# Changing a minibinder against a YokE-like PH domain

The target was a YokE-like PH domain-containing protein from Lachnospiraceae, or possibly one domain of it.

Target sequence: METKFRKISNFQKVILDTILFESKYPVLFTCKNDKDIYLFICCFVNFEKIKWIGTRTTYDNLIDLLENKITIRDAFLNGTNNKIMIEYDGKEVEYELKKSSEIPDEILPTVGEYMDAEEGEYEYKRICQNWRR

Starting minibinder: MEIGNPFKLRNLESNYYIIIFKFTEDIDGEKKKYMGLVRYNKKTKEFEVSSELEYDKEKDEWVDVEFSEKQKEELFELIRKKALN

The two are predicted to dock like this:
Amino acid sequence: METKFRKISNFQKVILDTILFESKYPVLFTCKNDKDIYLFICCFVNFEKIKWIGTRTTYDNLIDLLENKITIRDAFLNGTNNKIMIEYDGKEVEYELKKSSEIPDEILPTVGEYMDAEEGEYEYKRICQNWRR
Amino acid sequence: MEIGNPFKLRNLESNYYIIIFKFTEDIDGEKKKYMGLVRYNKKTKEFEVSSELEYDKEKDEWVDVEFSEKQKEELFELIRKKALN
């Protein structure tokens, strides 16, 4: 069954803003358009596909995340109830709208994990300063 | 090499595209799966490789590898054709 796709208000022209953590691929990053900023996190990787879940959020919420005031999980869940799934299978990129209640607990960020990365402290401060402008 | 459409992440404020890719190759009758990430400099038109991965069936995970120069040359040519042209 195909999920009928509905355009998110301004999502159509979203571009990459900042990669916050990149291991072998982008794991945690932000995207933006003229009006909104979004937080995406990698939630699934296997031999076929990479999936990310995303949420529209606020700069204040993202600053709280980078200042270790909230967990990664809270930062994601504090976003809007309408979540975005992005899937890349090596051939095409697809996306789908989901509600927070439709997101299985297993793919959400682990409870209690913060950004708490010593090596990134200066860079995170610079990013937060940029977002505050 | 068999490659689909790369996933291009665009940043208007930078000279770079970030490009995620996957491809397969037949090596000694075995189809091996690869993926990774490159940065493409729009000004210099050069690639900078950020990750090079091969799927390890035994571990059921993507592991770091080093692509050969021949693999890189073919990969970059195909990415130019599919994502940059």

All structures and binding outcomes here are computational predictions, not measured results.

## The N-terminal loop and the target's Glu22

The first mutant, P6H, replaced a binder loop proline that only grazed the target's Tyr88. It was expected to be a much weaker binder than the starting design, which served as the baseline. The model could not place it reliably on the target. Proline restricts the backbone, so its role may have been to hold the loop in shape.

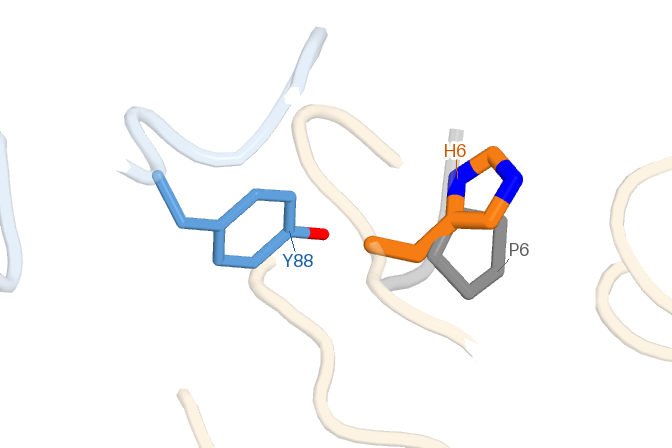
P6H overlaid on the baseline pose near target Tyr88, with the old side chain in gray, the new one in orange and target residues in blue. Each close-up shows one of several predicted models, with close polar atoms joined by dashes; the text goes by what most predictions agree on, which may be fewer bonds.

Next door, N5Y changed an asparagine that hydrogen-bonded to the target's Tyr88 and Lys91 through its backbone, and to Lys91 and Glu92 through its side chain. The prediction was a much weaker binder, with no dependable pose. A bulky ring probably could not reproduce the small amide's close polar fit.

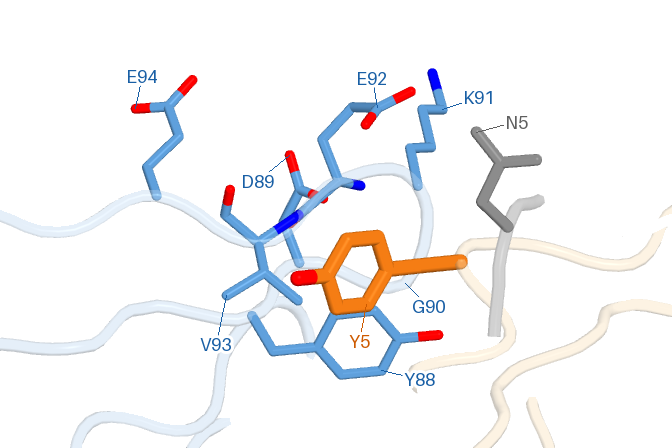
N5Y overlaid on the baseline pose, with target Tyr88 and Gly90 to Glu92.

In the binder's third strand, R39I replaced an arginine that formed a salt bridge with the target's Glu22. This mutant was also expected to be a much weaker binder, and its position was uncertain. Isoleucine is short and uncharged, so it likely left the glutamate without a partner.

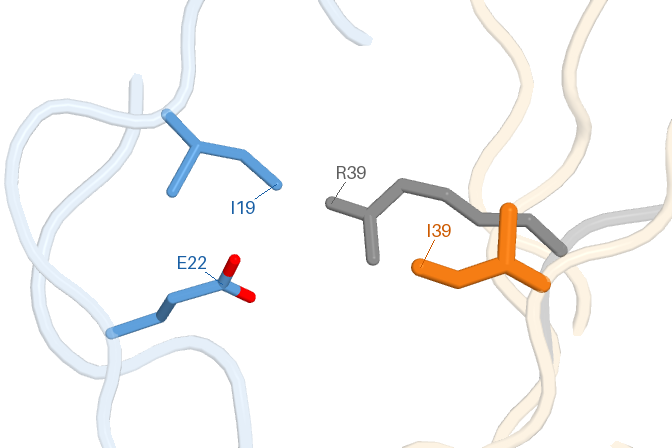
R39I beside target Ile19 and Glu22.

G4Q gave a side chain to a binder loop glycine that brushed the target's Gly90 and Lys91. A much weaker binder was predicted, again without a settled pose. Glycine allows tight turns that other residues resist, and the loop may have needed one here.

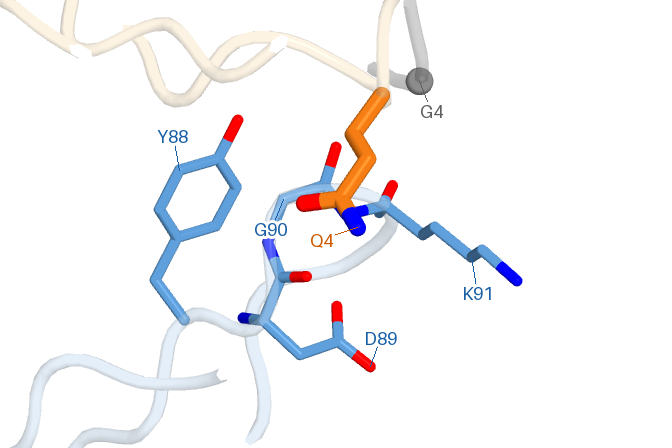
G4Q overlaid on the baseline pose, with target Tyr88 to Lys91.

## Around the target's Gly90, Leu16 and Trp52

K22A shortened a lysine in the binder's second strand that hydrogen-bonded to the backbone of the target's Phe47 and Glu48 and lay against Gly90. The mutant was expected to be a much stronger binder and became the baseline. Alanine kept only the Gly90 contact, and binder Asn5 lost its side-chain bond to the target's Lys91 backbone. Fitting a long, charged residue between these target loops may have cost more than its hydrogen bonds repaid.

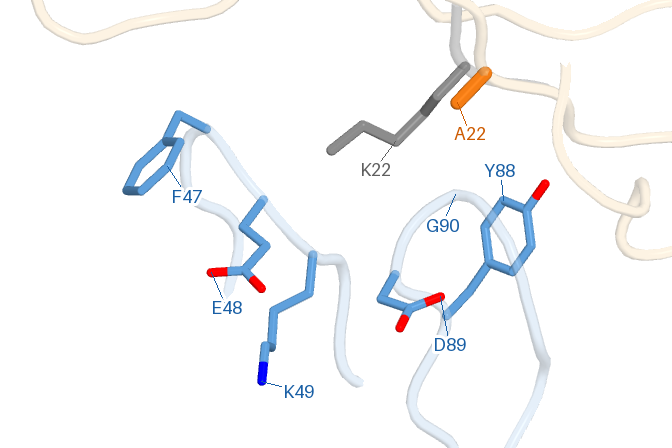
K22A among target Phe47, Glu48 and Gly90.

N11V altered a binder loop asparagine that touched the target's Leu16 and hydrogen-bonded to the backbone of Leu16 and Asp17. Here the model pointed to a much weaker binder. Valine barely reached Leu16 and made no hydrogen bonds. Elsewhere, binder Arg10 gained contact with target Ile15, while binder Leu37 lost contact with target Glu22. Asparagine's compact, polar shape may have suited both this loop and the target backbone beside it.

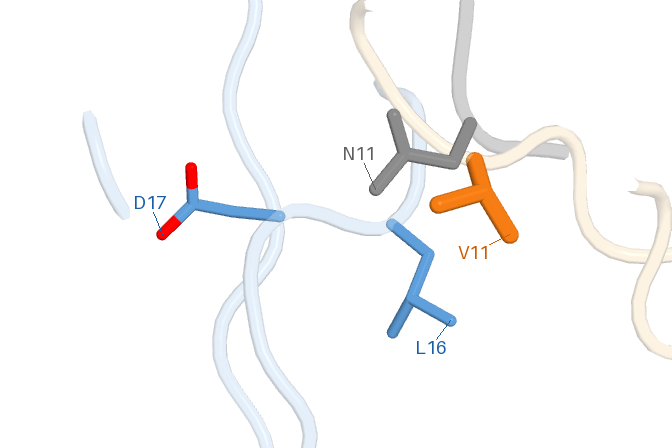
N11V next to target Leu16 and Asp17.

In the binder's first strand, F7L replaced a phenylalanine nestled against the target's Trp52, Ile86, Tyr88 and Val93. Though chemically mild, the change was expected to give a much weaker binder. Leucine no longer reached Ile86, and binder Ile18 lost contact with target Leu16, although binder Asn5 regained its side-chain bond to target Lys91. This hydrophobic patch seemed to need the full aromatic ring.

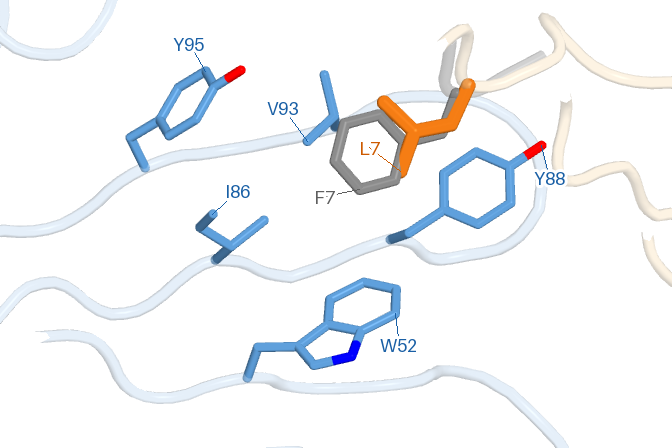
F7L with target Trp52, Ile86, Tyr88 and Val93.

## Beside the target's Glu22 and Tyr88

S50D put an acid in the binder's fourth strand, where serine had made slight contact with the target's Glu22. The predicted result was a much weaker binder. The new aspartate sat close to that glutamate, so repulsion between negative charges was the likely cause.

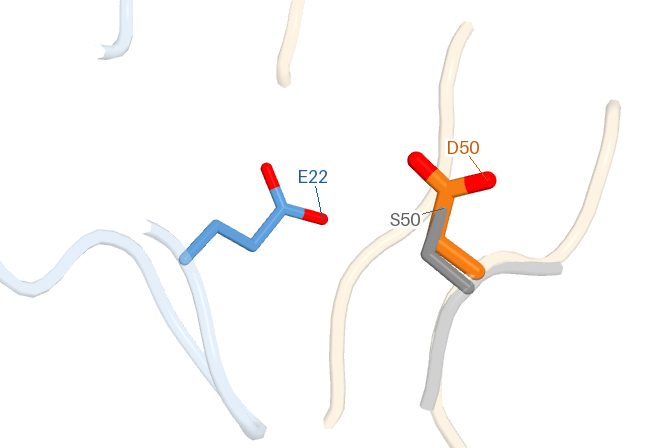
S50D near target Glu22.

F21Y added a hydroxyl to a phenylalanine in the binder's second strand that just skimmed the target's Tyr88. This mutant was expected to be a stronger binder, and it joined K22A in the baseline. Tyrosine's contact with Tyr88 was equally light, so the contacts did not explain the gain.

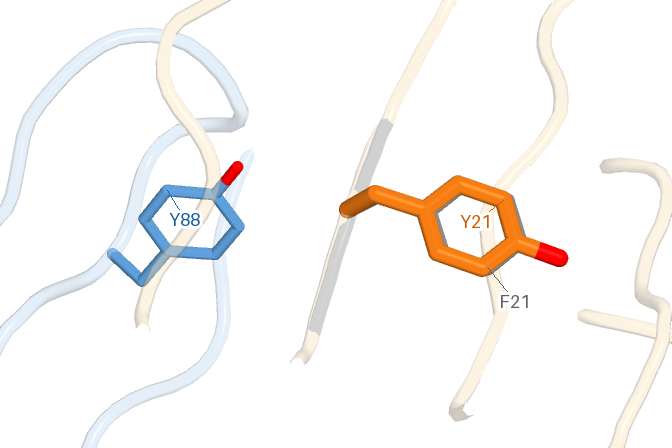
F21Y near target Tyr88.

N5K returned to the binder's Asn5, which now bonded to the target's Tyr88 and Lys91 through its backbone and to Glu92 through its side chain. It came out as a weaker binder in the prediction. Lysine kept the backbone bonds but lost the one to Glu92, despite their opposite charges. Taken with the tyrosine result, this suggested that the amide's size and geometry mattered.

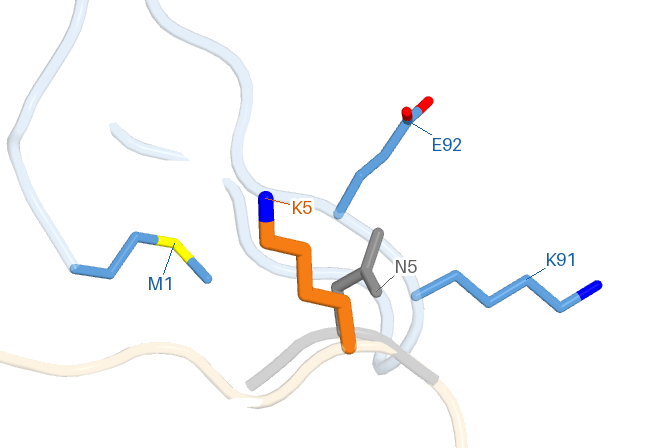
N5K with target Lys91 and Glu92.

## The binder's first two strands and the loop between them

I20K introduced a charge in the binder's second strand, where isoleucine rested against the target's Pro26, Trp52 and Tyr88. A much weaker binder was expected, and no reliable complex emerged. The change probably removed a snug hydrophobic fit and forced a charge into nonpolar surroundings.

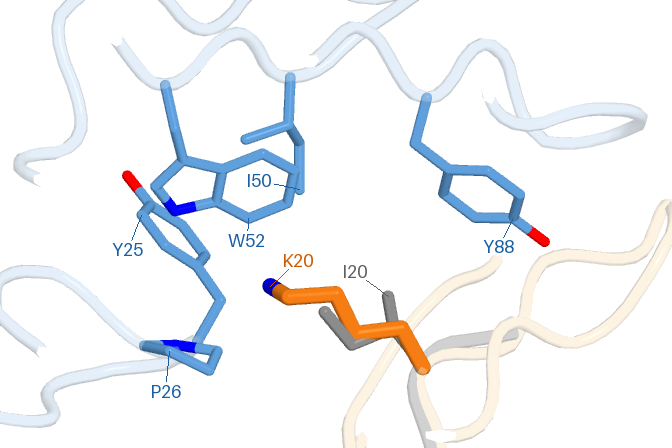
I20K overlaid on the baseline pose, with target Pro26, Trp52 and Tyr88.

N11R revisited the binder's Asn11, which in this baseline touched the target's Leu16 and hydrogen-bonded to the Asp17 backbone. The mutant was predicted to be a much weaker binder. Arginine retained those interactions, so lost contacts could not account for the drop. With valine also faring poorly, the position may have depended on asparagine's size or the loop shape it allows.

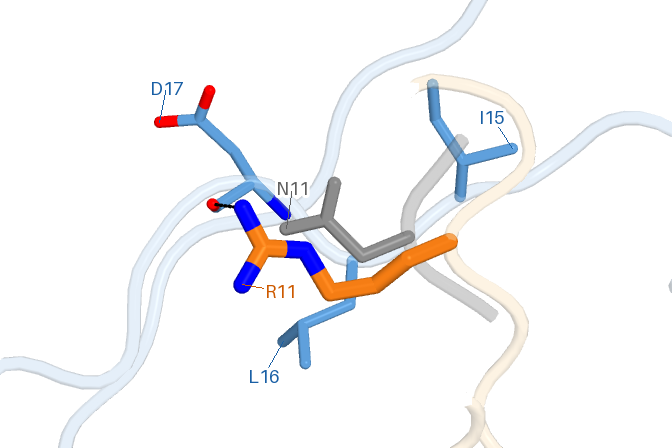
N11R beside target Ile15, Leu16 and Asp17.

K8I changed a lysine in the binder's first strand that had no consistent contact with the target. The model indicated a stronger binder, and the change was carried forward with F21Y and K22A. Isoleucine made no lasting target contact either. Because it favors strands, it may have steadied the segment that presents the binder's Phe7 and Leu9.

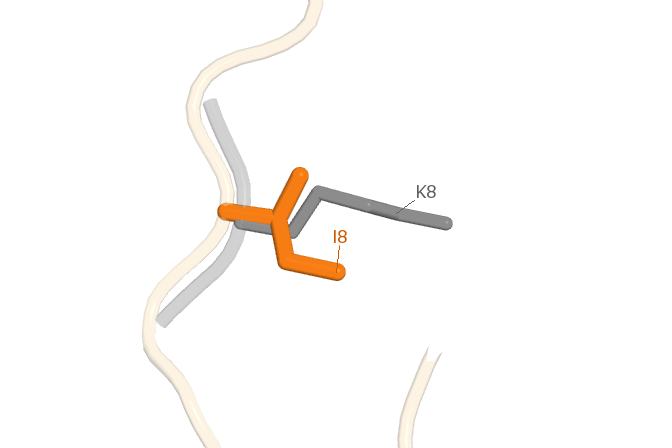
K8I, with no target residue close enough to be drawn.

I18V trimmed an isoleucine in the binder's second strand that leaned on the target's Leu16 and Ile19. The mutant was expected to be about as strong a binder as the baseline and was not kept. Valine reached the same residues, suggesting that the extra carbon added little.

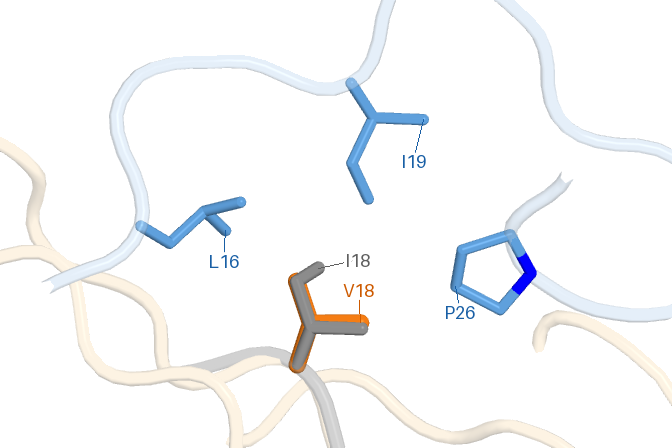
I18V with target Leu16, Ile19 and Pro26.

## The target's Lys24 loop and the patch around Tyr88

In the binder's fourth strand, S51D replaced a serine that lay against the target's Lys24 and hydrogen-bonded to its backbone. The expectation was a much weaker binder. Aspartate still touched Lys24, but it lost the hydrogen bond and came close to the target's Glu22. As with S50D, repulsion probably contributed, and the nearby lysine apparently did not offset it.

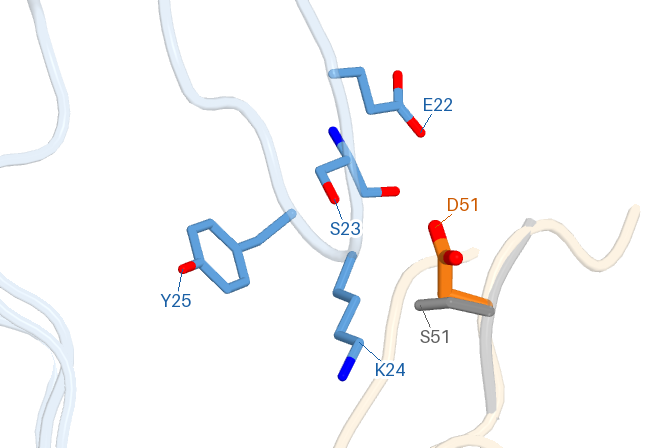
S51D alongside target Glu22 to Tyr25.

F7N put a small polar residue in place of the binder's ring that contacted the target's Trp52, Ile86, Tyr88 and Val93. It was expected to be a much weaker binder, and the model found no convincing placement. Asparagine offers even less nonpolar surface than leucine, which supported the idea that this patch needed a large hydrophobic group.

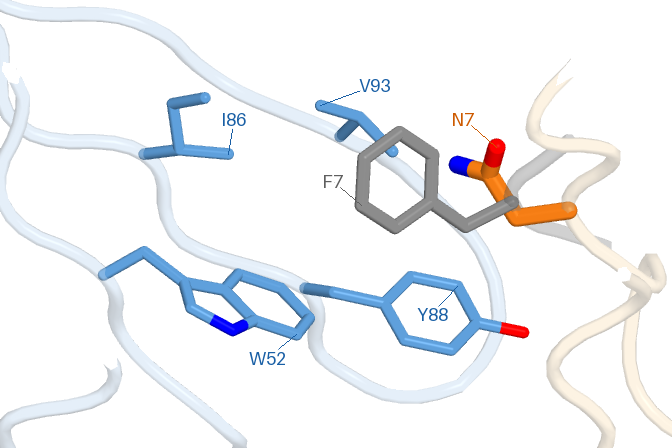
F7N with target Trp52, Ile86, Tyr88 and Val93.

P6I tried a hydrophobic residue at the binder's Pro6, on the fringe of the target's Tyr88. The outcome was a much weaker predicted binder with an uncertain pose. Histidine and isoleucine differ greatly yet fared alike, which pointed to the loss of proline's backbone constraint.

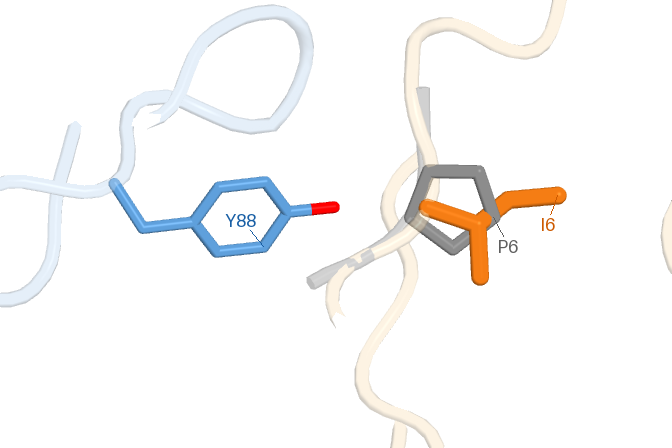
P6I near target Tyr88.

I20A cut back the binder's isoleucine that met the target's Pro26, Trp52 and Tyr88. This too was expected to be a much weaker binder, and it could not be positioned with confidence. Alanine adds no charge, so losing the hydrophobic bulk appeared to be damaging in itself.

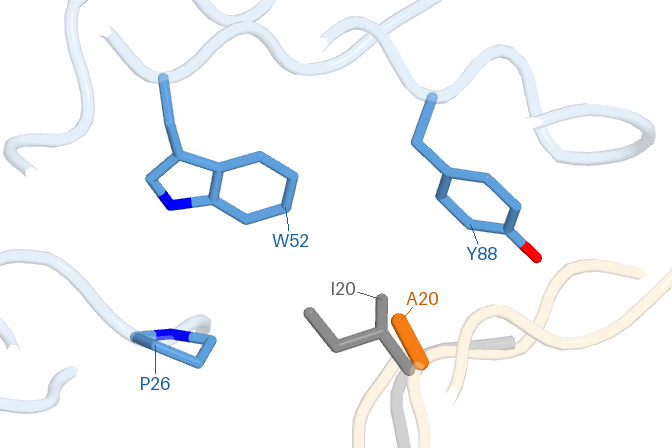
I20A with target Pro26, Trp52 and Tyr88.

L37F enlarged a leucine in the binder's third strand that sat against the target's Glu22, Tyr25 and Pro26. The mutant was predicted to be neither a stronger nor a weaker binder, so the baseline stood. Phenylalanine kept those contacts and also reached the target's Lys24, while binder Asn5 regained its side-chain bond to the target's Lys91 backbone. The site seemed to have room for a ring without rewarding it.

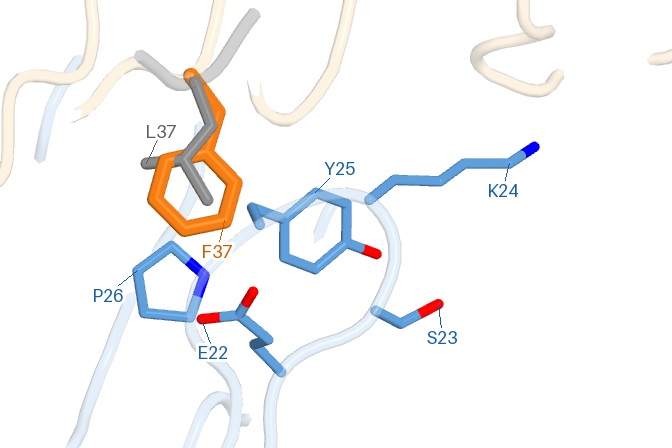
L37F against target Glu22 to Pro26.

## What this target wants from a binder

The best design was K8I+F21Y+K22A. It had a confidently modelled interface and was expected to be a much stronger binder than the starting design.

Final sequence: MEIGNPFILRNLESNYYIIIYAFTEDIDGEKKKYMGLVRYNKKTKEFEVSSELEYDKEKDEWVDVEFSEKQKEELFELIRKKALN

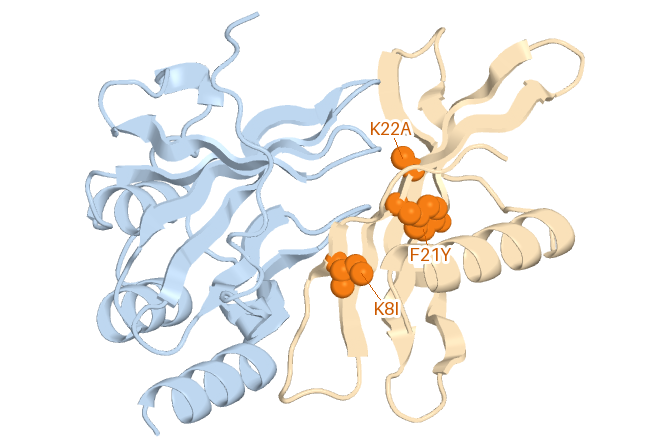
The final complex, with the target in pale blue, the binder in pale orange and the side chains that differ from the start as orange spheres.

The predictions favored substantial hydrophobic side chains against the target's Trp52 and Tyr88: an aromatic ring at binder position 7 and isoleucine at 20. Smaller or polar replacements fared badly. Other hydrophobic positions were more forgiving, with isoleucine or valine accepted at 18 and leucine or phenylalanine at 37.

Among the binder's polar residues, the model preferred asparagine at 5 and 11, arginine at 39 to pair with the target's Glu22, and serine at 51 to bond with the target's Lys24 backbone. It disfavored acids at binder positions 50 and 51, near that glutamate, and replacements of binder Gly4 or Pro6, which probably shaped their loop.

The final binder also used Leu9 to Glu13 along the target's Ile15 to Asp17, Phe29 and Lys32, and Tyr55 and Trp62 against the target's Phe47. Apart from Asn11, these binder residues went untested.

The predicted gains came from a small side chain at binder position 22, tyrosine at 21 and isoleucine at 8. None of these side chains made a new target contact, so the predictions favored keeping the central contacts intact while adjusting the residues around them.